Design review of a minibinder against ZipA

The site on the cell division protein ZipA posed a problem of mixed chemistry: a binder had to cover aromatic and aliphatic side chains while accommodating the charged and polar groups scattered among them. The starting design was an 81-residue minibinder with three helices. All structures and binding changes described here were computed, and none was measured.

Target sequence: MTAQETKLLMVCGKIASGKSTLLTHLVRDHSAVLLSEDHWNATLFPGEMKTLEDYVKYSARVRQALGPHIVDLLQQGVSVALDFPANTVQNRKWLKSLFGAAGVAHELHYLSVPDEVCKERLWVRNEVGEHQFSVSKAQFDQFTKYFQPPTPDEGFNLILHDFQTV

Starting binder: MSEENRREAREFVRFLRGVLDEFVSENPGLSDEERRELYDFLEAVKTILDRSDESVSEEAFLAFMAPASEQAVNRLLRLAR

Co-folded model of the target and the binder:
């Protein structure tokens, strides 16, 4: 068994593009520690976020606490997979600072799935027909309005996943 | 928060309510607890956006709106399964 290179693993993509499934595979395949920002926020600050100012303050505190720990894990040879927001340019700047400070390899997995495929994946009817969900084109556009696709200029090792290559 | 962002926030809350109302209408078998979960989420989003002041940056607004959208969809998908 060859030694596996330590990496920071990140994912981005629109809703229903497959981010959670990919993260599960990355955690297994790299023996990575998974960290989830939403879990930390929900655990540390239940019912305390009453304004956008609160959200910014508390999110900054979580990142300030966890950032050095993530860097330390990476420097100790532990790969880390992040279930952290990565869909905006600003989100990705913080992520870049982590592998930069640790001096380790990284992968930003971009799930570049066509909108129509994502919309079809949002169509759900359970096997007994009791529950269902779907979205119109207009609803999908509204849900994805704030997604900012990563570009080569951002300085990531970008690993492209589209519907045709999986 | 700018006036444009405040208008966008109101439109987003209205949009979410419309999506949730439609989902609940299409799924009459949802439990009272499941329905409460959806509308508690909506109320939390509304509260955060309504109480925010004019000084909130565009970055902070986007930082909240993107995950709020994704969290809404994830809840609906989980309950639809």
């Amino acid at each position: 068994m060859t030694a596996q290179e330590t990496k920071l693993l990140m994912v981005c993509g629109k809703i229903a593009s497959g981010k959670s499934t990919l993260l599960t595979h990355l955690v297994r395949d790299h023996s990575a520690v998974l960290l989830s920002e939403d879990h930390w926020n929900a655990t540390l600050f239940p019912g305390e976020m009453k304004t956008l100012e609160d959200y910014v303050k508390y999110s900054a505190r979580v990142r300030q606490a966890l950032g050095p720990h993530i860097v330390d894990l990476l420097q100790q040879g532990v790969s880390v997979a992040l279930d952290f927001p990565a869909n905006t340019v600003q989100n990705r700047k913080w992520l870049k600072s982590l592998f930069g400070a640790a001096g380790v390899a990284h992968e930003l997995h971009y799930l570049s799935v066509p909108d129509e495929v994502c919309k079809e994946r949002l169509w759900v009817r359970n096997e007994v027909g009791e529950h269902q969900f779907s979205v119109s084109k207009a609803q999908f556009d509204q849900f994805t309005k704030y997604f900012q696709p990563p570009t080569p200029d951002e300085g990531f090792n970008l690993i492209l996943h589209d519907f045709q290559t999986v | 928060m700018s006036e444009e962002n405040r208008r966008e926030a109101r439109e987003f809350v209205r949009f979410l309510r419309g999506v949730l109302d439609e989902f609940v209408s299409e799924n009459p078998g949802l439990s009272d607890e499941e329905r409460r979960e959806l509308y508690d989420f909506l109320e939390a989003v509304k509260t955060i956006l309504d109480r925010s002041d004019e000084s909130v940056s565009e970055e902070a607004f986007l930082a909240f709106m993107a995950p709020a959208s994704e969290q809404a969809v994830n809840r609906l998908l989980r309950l639809a399964r």

The first mutant combined Ile48→Trp, Ser55→Tyr, Phe61→Asp and Glu70→Leu. Binder Ile48 had rested against target residues Met49 to Leu52, and Glu70 had met target Ile15 and formed a salt bridge with Lys19; the other two only grazed ZipA. Computed binding went down sharply. No reliable bound arrangement emerged, so the lost charge pair and crowding by tryptophan were only possible causes.

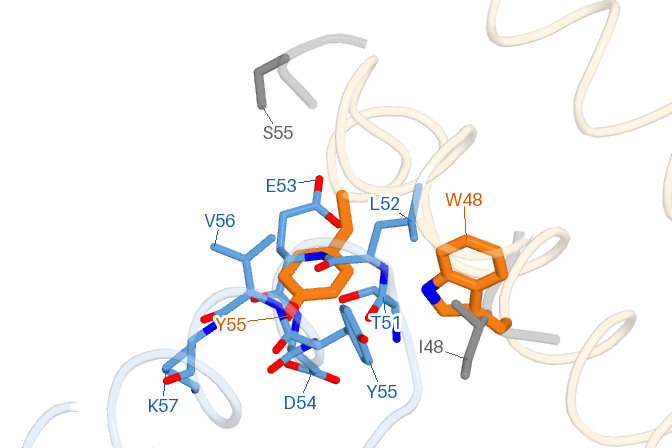
Ile48→Trp and Ser55→Tyr overlaid on the earlier pose near target Thr51 to Lys57, with old side chains gray, new ones orange and target residues blue. Each close-up shows one of several predicted models, with close polar atoms joined by dashes; only those that persist from model to model count as bonds in the text.

Next came Glu26→Pro, Met65→Ile, Leu76→Phe and Leu79→Phe. Met65 had touched target Tyr146 and Leu76 target Phe133, while Glu26 and Leu79 had little or no steady contact. This mutant scored far below the starting design and could not be placed with confidence. Proline may have disturbed the first helix, although its effect was not isolated.

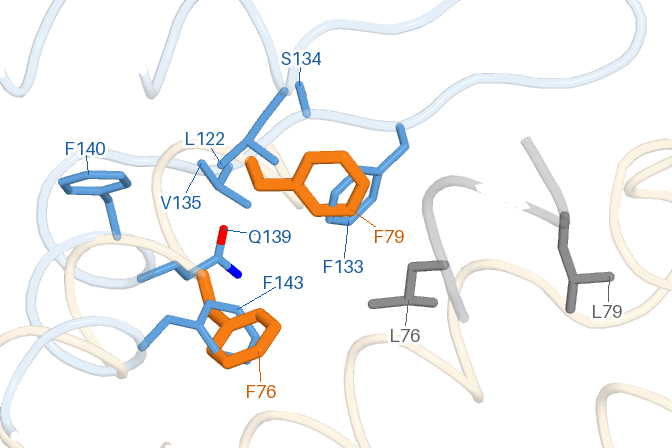
Leu76→Phe and Leu79→Phe overlaid on the earlier pose near target Leu122, Phe133 and Phe143.

Phe23→Thr, Ser55→Leu, Ala60→Gly and Glu70→Thr replaced a ring lying against target Phe133, two peripheral residues and the partner of target Lys19. The set was predicted to be severely damaging. Its binding geometry was uncertain, but threonine was probably too short to replace either the ring or the glutamate.

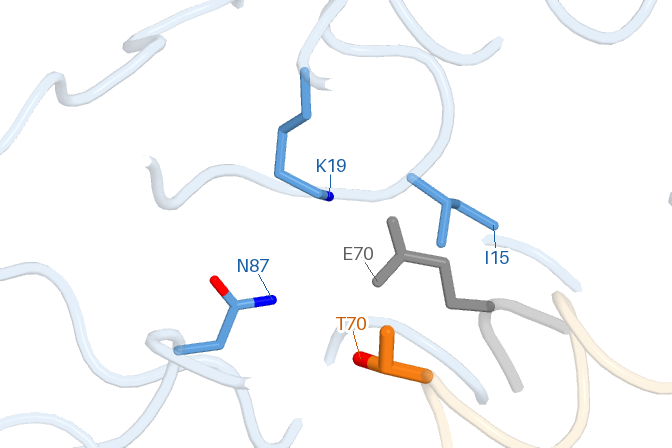
Glu70→Thr with target Ile15, Lys19 and Asn87.

Another mutant carried Phe12→Tyr, Phe64→Leu, Glu70→Arg and Val73→Phe. Phe12 had brushed target Gln142, Phe64 had covered target Leu52 and Tyr55, and Glu70 and Val73 had shared target Ile15. These mutations were predicted to destabilize the complex greatly, leaving no trustworthy contacts to inspect. Repulsion between the new arginine and target Lys19 was one plausible contributor.

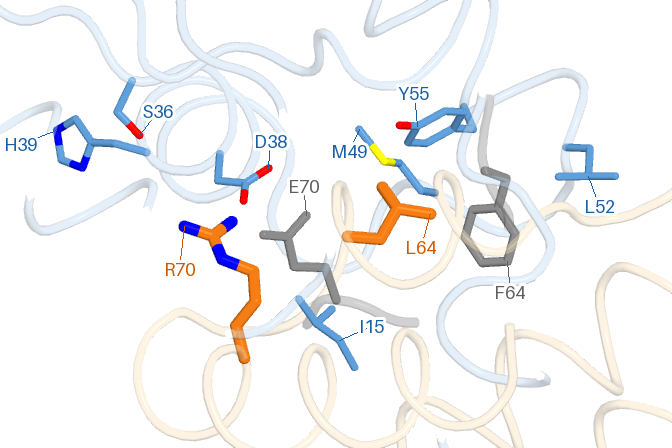
Glu70→Arg and Phe64→Leu overlaid on the earlier pose near target Ile15, Asp38, Leu52 and Tyr55.

Val19→Tyr, Leu62→Phe, Leu77→Met and Ala80→Asn altered nonpolar residues. On the target, Val19 had contacted Gln139 and Phe143, Leu62 had met Tyr146, Leu77 had spanned Leu122 and Phe133, and Ala80 had touched Val124 and Gln132. Computed binding fell steeply. Tyr19 reached target Phe133 and Val135 but left Gln139, Met77 lost Phe133, and Asn80 lost Gln132. Hydrogen bonds from binder Asn27 and Asp53 also disappeared, suggesting that the new packing disturbed the fit elsewhere.

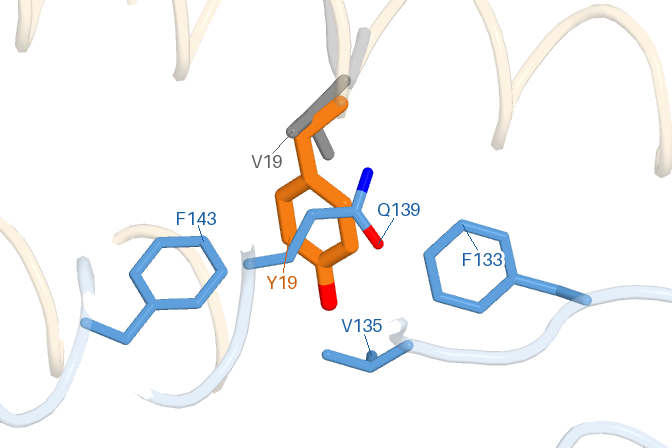
Val19→Tyr with target Phe133, Val135, Gln139 and Phe143.

Phe12→Ile, Asn27→His, Ala63→Pro and Ala66→Arg were tried together. Asn27 had hydrogen-bonded to the backbone of target Gln132, and the Ala63 backbone to target Tyr55; the other two made marginal contact. The mutant scored far below the running best, with no dependable placement. Proline, which lacks a backbone amide hydrogen, may have distorted the third helix.

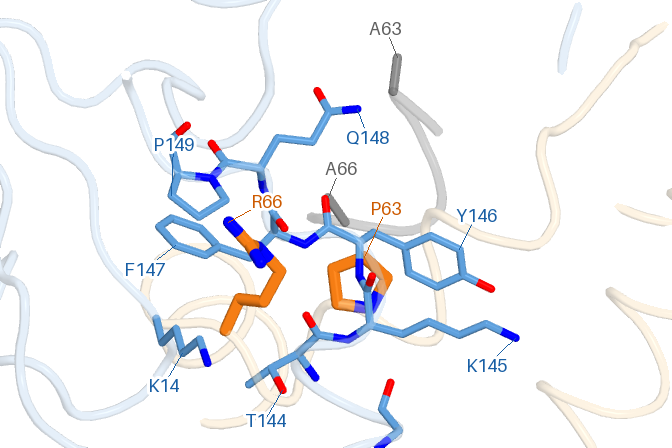
Ala66→Arg and Ala63→Pro overlaid on the earlier pose near target Lys14, Lys145 and Tyr146.

The following set was Phe15→Tyr, Asp53→Glu, Ala63→Ser and Ala72→Arg. Phe15 had lain against target Gln139, Gln142 and Phe143, the last of which Ala72 just reached. The backbones of Asp53 and Ala63 had bonded to target Glu53 and Tyr55, respectively. The combination was predicted to diminish binding greatly. No credible interface remained to explain why.

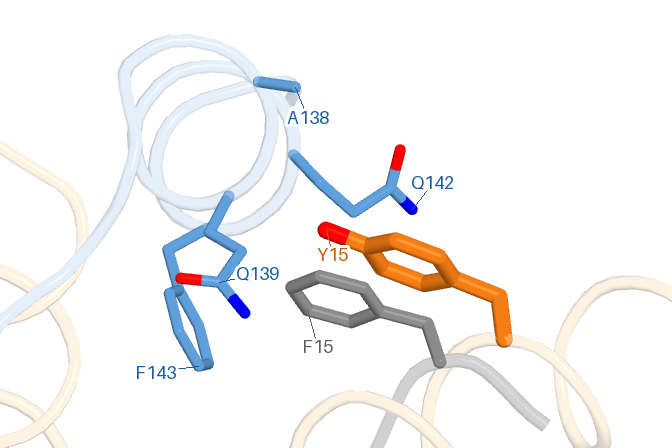
Phe15→Tyr overlaid on the earlier pose near target Gln139, Gln142 and Phe143.

Glu26→Gln, Ser52→Leu, Met65→Trp and Ala80→Ile came next. Binder Ser52 had hydrogen-bonded to the backbone of target Leu52, Met65 had met target Tyr146, Ala80 had touched target Val124 and Gln132, and Glu26 had skimmed Gln132. Computed binding went down by a wide margin. Gln26 gained a hydrogen bond to target His131, but leucine could not keep the serine's bond. The binder also shifted, and its Glu8 lost hold of target Tyr146, perhaps because the larger side chains needed room.

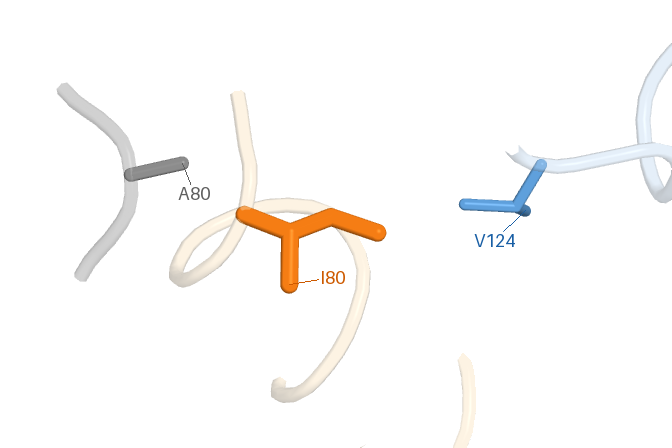
Ala80→Ile beside target Val124, with the old binder overlaid on the new pose.

Glu8→Gln, Asn27→Ser, Glu70→Leu and Leu79→Phe mostly changed polar residues. Glu8 had engaged target Lys145 and Tyr146, Asn27 target Gln132, and Glu70 target Lys19, while Leu79 had no steady partner. The mutations were predicted to be highly damaging. The complex was poorly defined, plausibly because both lysines had lost their acidic partners.

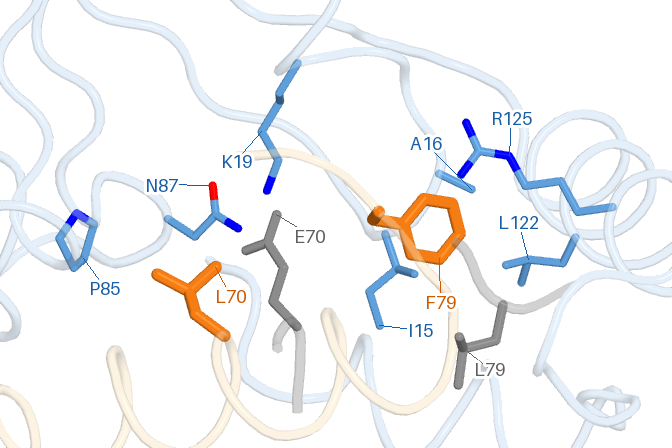
Glu70→Leu and Leu79→Phe with target Ile15, Lys19, Asn87 and Leu122.

The next mutant carried Phe12→Trp, Asp53→Thr, Phe64→Trp and Ala66→Ser. Binder Asp53 had held a negative charge close to target Glu53, Phe64 had covered target Leu52 and Tyr55, and Phe12 and Ala66 had grazed target Gln142 and Tyr146, respectively. It scored above the starting design and became the running best, carrying all four mutations forward. Thr53 kept the backbone bond to Glu53 and added a side-chain hydrogen bond, and binder Ser55 now bonded to that glutamate too. Trp64 extended to target Met49, Ser66 settled against Tyr146, and Trp12 stayed peripheral. Replacing repulsion with hydrogen bonding was a likely benefit, though no mutation was tested alone.

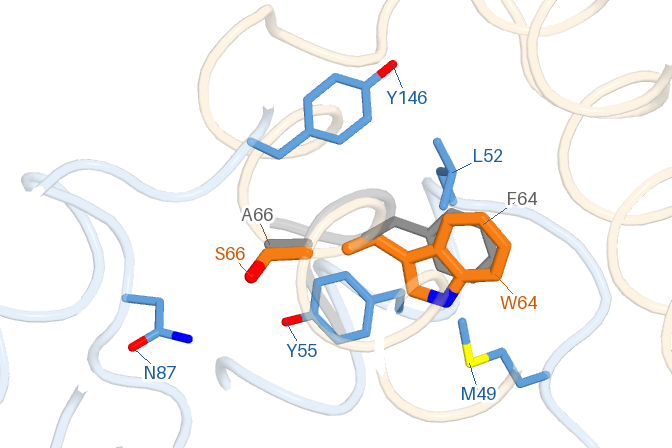
Phe64→Trp and Ala66→Ser with target Met49, Leu52, Tyr55 and Tyr146.

On that background came Phe15→Leu, Leu16→Arg, Val56→Phe and Ala63→Leu. Phe15 and Leu16 had both contacted target Phe143, Val56 had rested on target Leu52 and Glu53, and Ala63 had bonded to target Tyr55. The set was predicted to destabilize the complex severely. No convincing arrangement resulted; burying arginine beside Phe143 may have been costly.

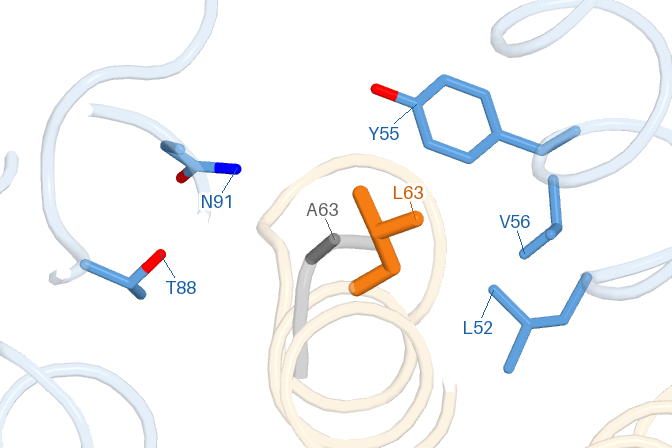
Ala63→Leu with target Leu52, Tyr55, Val56, Thr88 and Asn91.

Asn27→Lys, Ile48→Val, Met65→Phe and Gln71→Leu followed. Asn27 had bonded to the target backbone at His131 and Gln132, Ile48 had lined target Met49 to Leu52, Met65 had touched target Tyr146, and Gln71 had just reached target Asp38. Computed binding dropped far below that of the running best. The new contacts were uncertain, but lost hydrogen bonds and thinner packing at position 48 could have contributed.

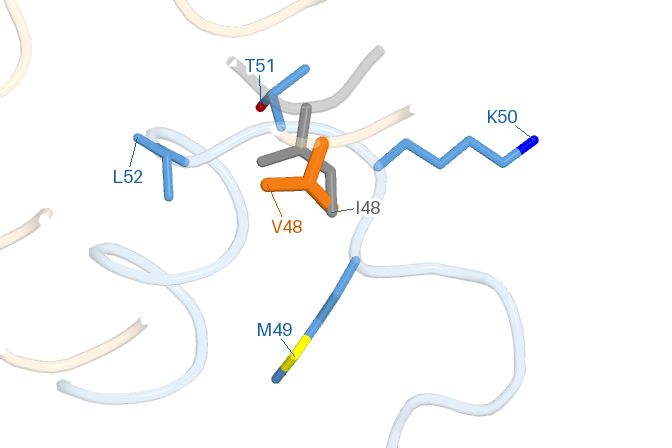
Ile48→Val with target Met49, Lys50, Thr51 and Leu52.

Another mutant joined Val19→Tyr, Ile48→Lys, Ser52→Leu and Arg81→Leu. Val19 had met target Gln139 and Phe143, Ile48 and Ser52 had held the region around target Leu52, and Arg81 had brushed the loop around target Asn126. It was predicted to diminish binding sharply and had no well-defined position on ZipA. The new lysine may have been unwelcome near target Lys50, and the serine hydroxyl was again missing.

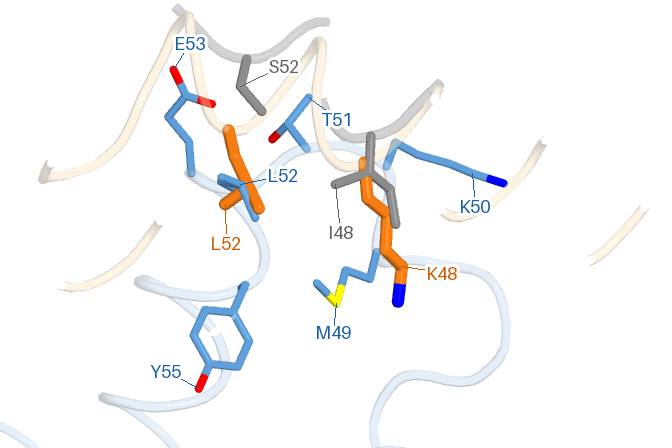
Ile48→Lys and Ser52→Leu overlaid on the earlier pose near target Met49 to Glu53 and Tyr55.

Phe15→Glu, Leu30→Phe, Glu70→Lys and Val73→Gln were then combined. Phe15 and Val73 had flanked target Phe143, Leu30 had skimmed target His131, and Glu70 had bonded to target Lys19 and Asn87. This mutant scored far below the running best. Without a reliable complex, the likely causes were the reversed charge beside Lys19 and the polar groups facing Phe143.

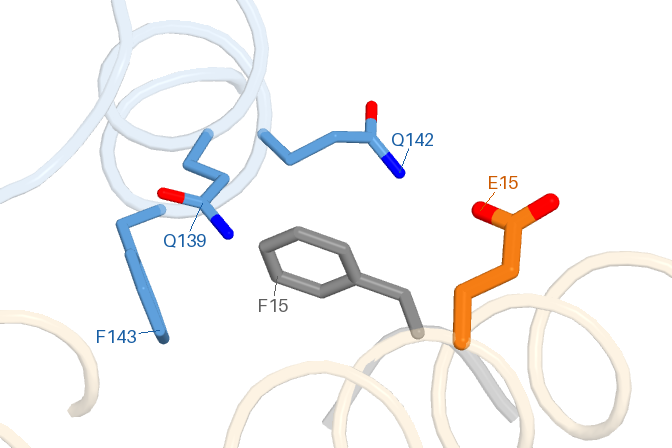
Phe15→Glu overlaid on the earlier pose near target Gln139, Gln142 and Phe143.

Arg51→Asn, Pro67→Val, Gln71→Lys and Leu79→Ile made up the next set. Arg51 had lightly touched target Lys50 and Thr51, Gln71 target Asp38, and Leu79 target His131, while Pro67 had no steady contact. The mutations were predicted to boost binding, and all were kept. Val67 met target Pro85 and Lys71 formed a salt bridge with Asp38, whereas Asn51 and Ile79 remained marginal. The new contacts, and possibly the removal of proline from a helix, may have helped, but their shares could not be separated.

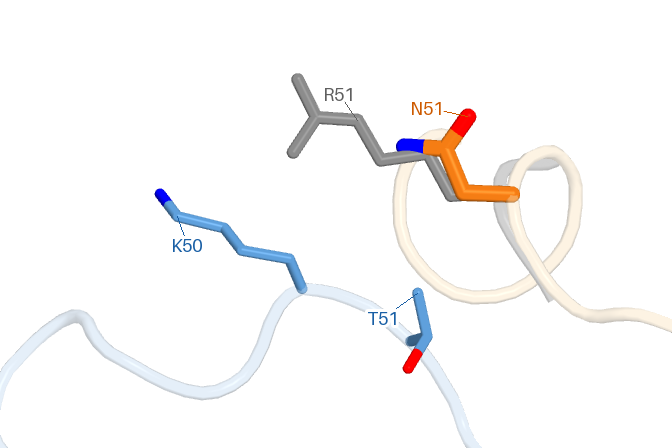
Arg51→Asn with target Lys50 and Thr51.

That mutant was the best design overall, carrying Phe12→Trp, Arg51→Asn, Asp53→Thr, Phe64→Trp, Ala66→Ser, Pro67→Val, Gln71→Lys and Leu79→Ile. Its computed binding was far above the start, and its interface was predicted with confidence.

Final binder: MSEENRREAREWVRFLRGVLDEFVSENPGLSDEERRELYDFLEAVKTILDNSTESVSEEAFLAWMSVASEKAVNRLLRIAR

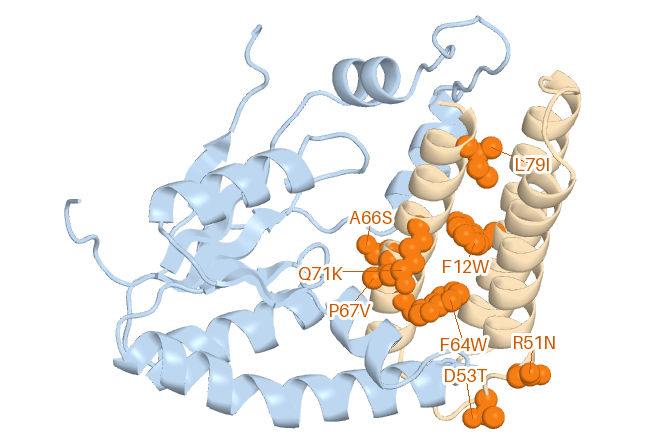
The whole final complex, with the target pale blue, the binder pale orange and side chains that differ from the start as orange spheres.

The predictions favored a binder that kept nonpolar cover over the target's hydrophobic residues: Phe15, Leu16, Val19 and Val73 around target Phe143; Phe23, Leu76 and Leu77 on target Phe133; Leu62 and Met65 on target Tyr146; and Ile48, Val56 and an aromatic residue at 64 around target Leu52. They also favored complementary charges, with binder Glu8, Glu70 and Lys71 facing target Lys145, Lys19 and Asp38, respectively. Small neutral hydrogen-bonding residues suited the binder's loops, with Asn27 and Ser52 addressing the target backbone, and Thr53 and Ser55 addressing target Glu53.

The predictions disfavored sets that replaced Glu70, put charges into the nonpolar patches, introduced proline into helices, or changed Phe15, Asn27, Ile48, Ser52 or Ala63. Because mutations always came in groups, these warnings applied to combinations and did not establish the cost of any one change. Both advantageous sets left those positions alone and added contacts from residues that had previously done little at the interface.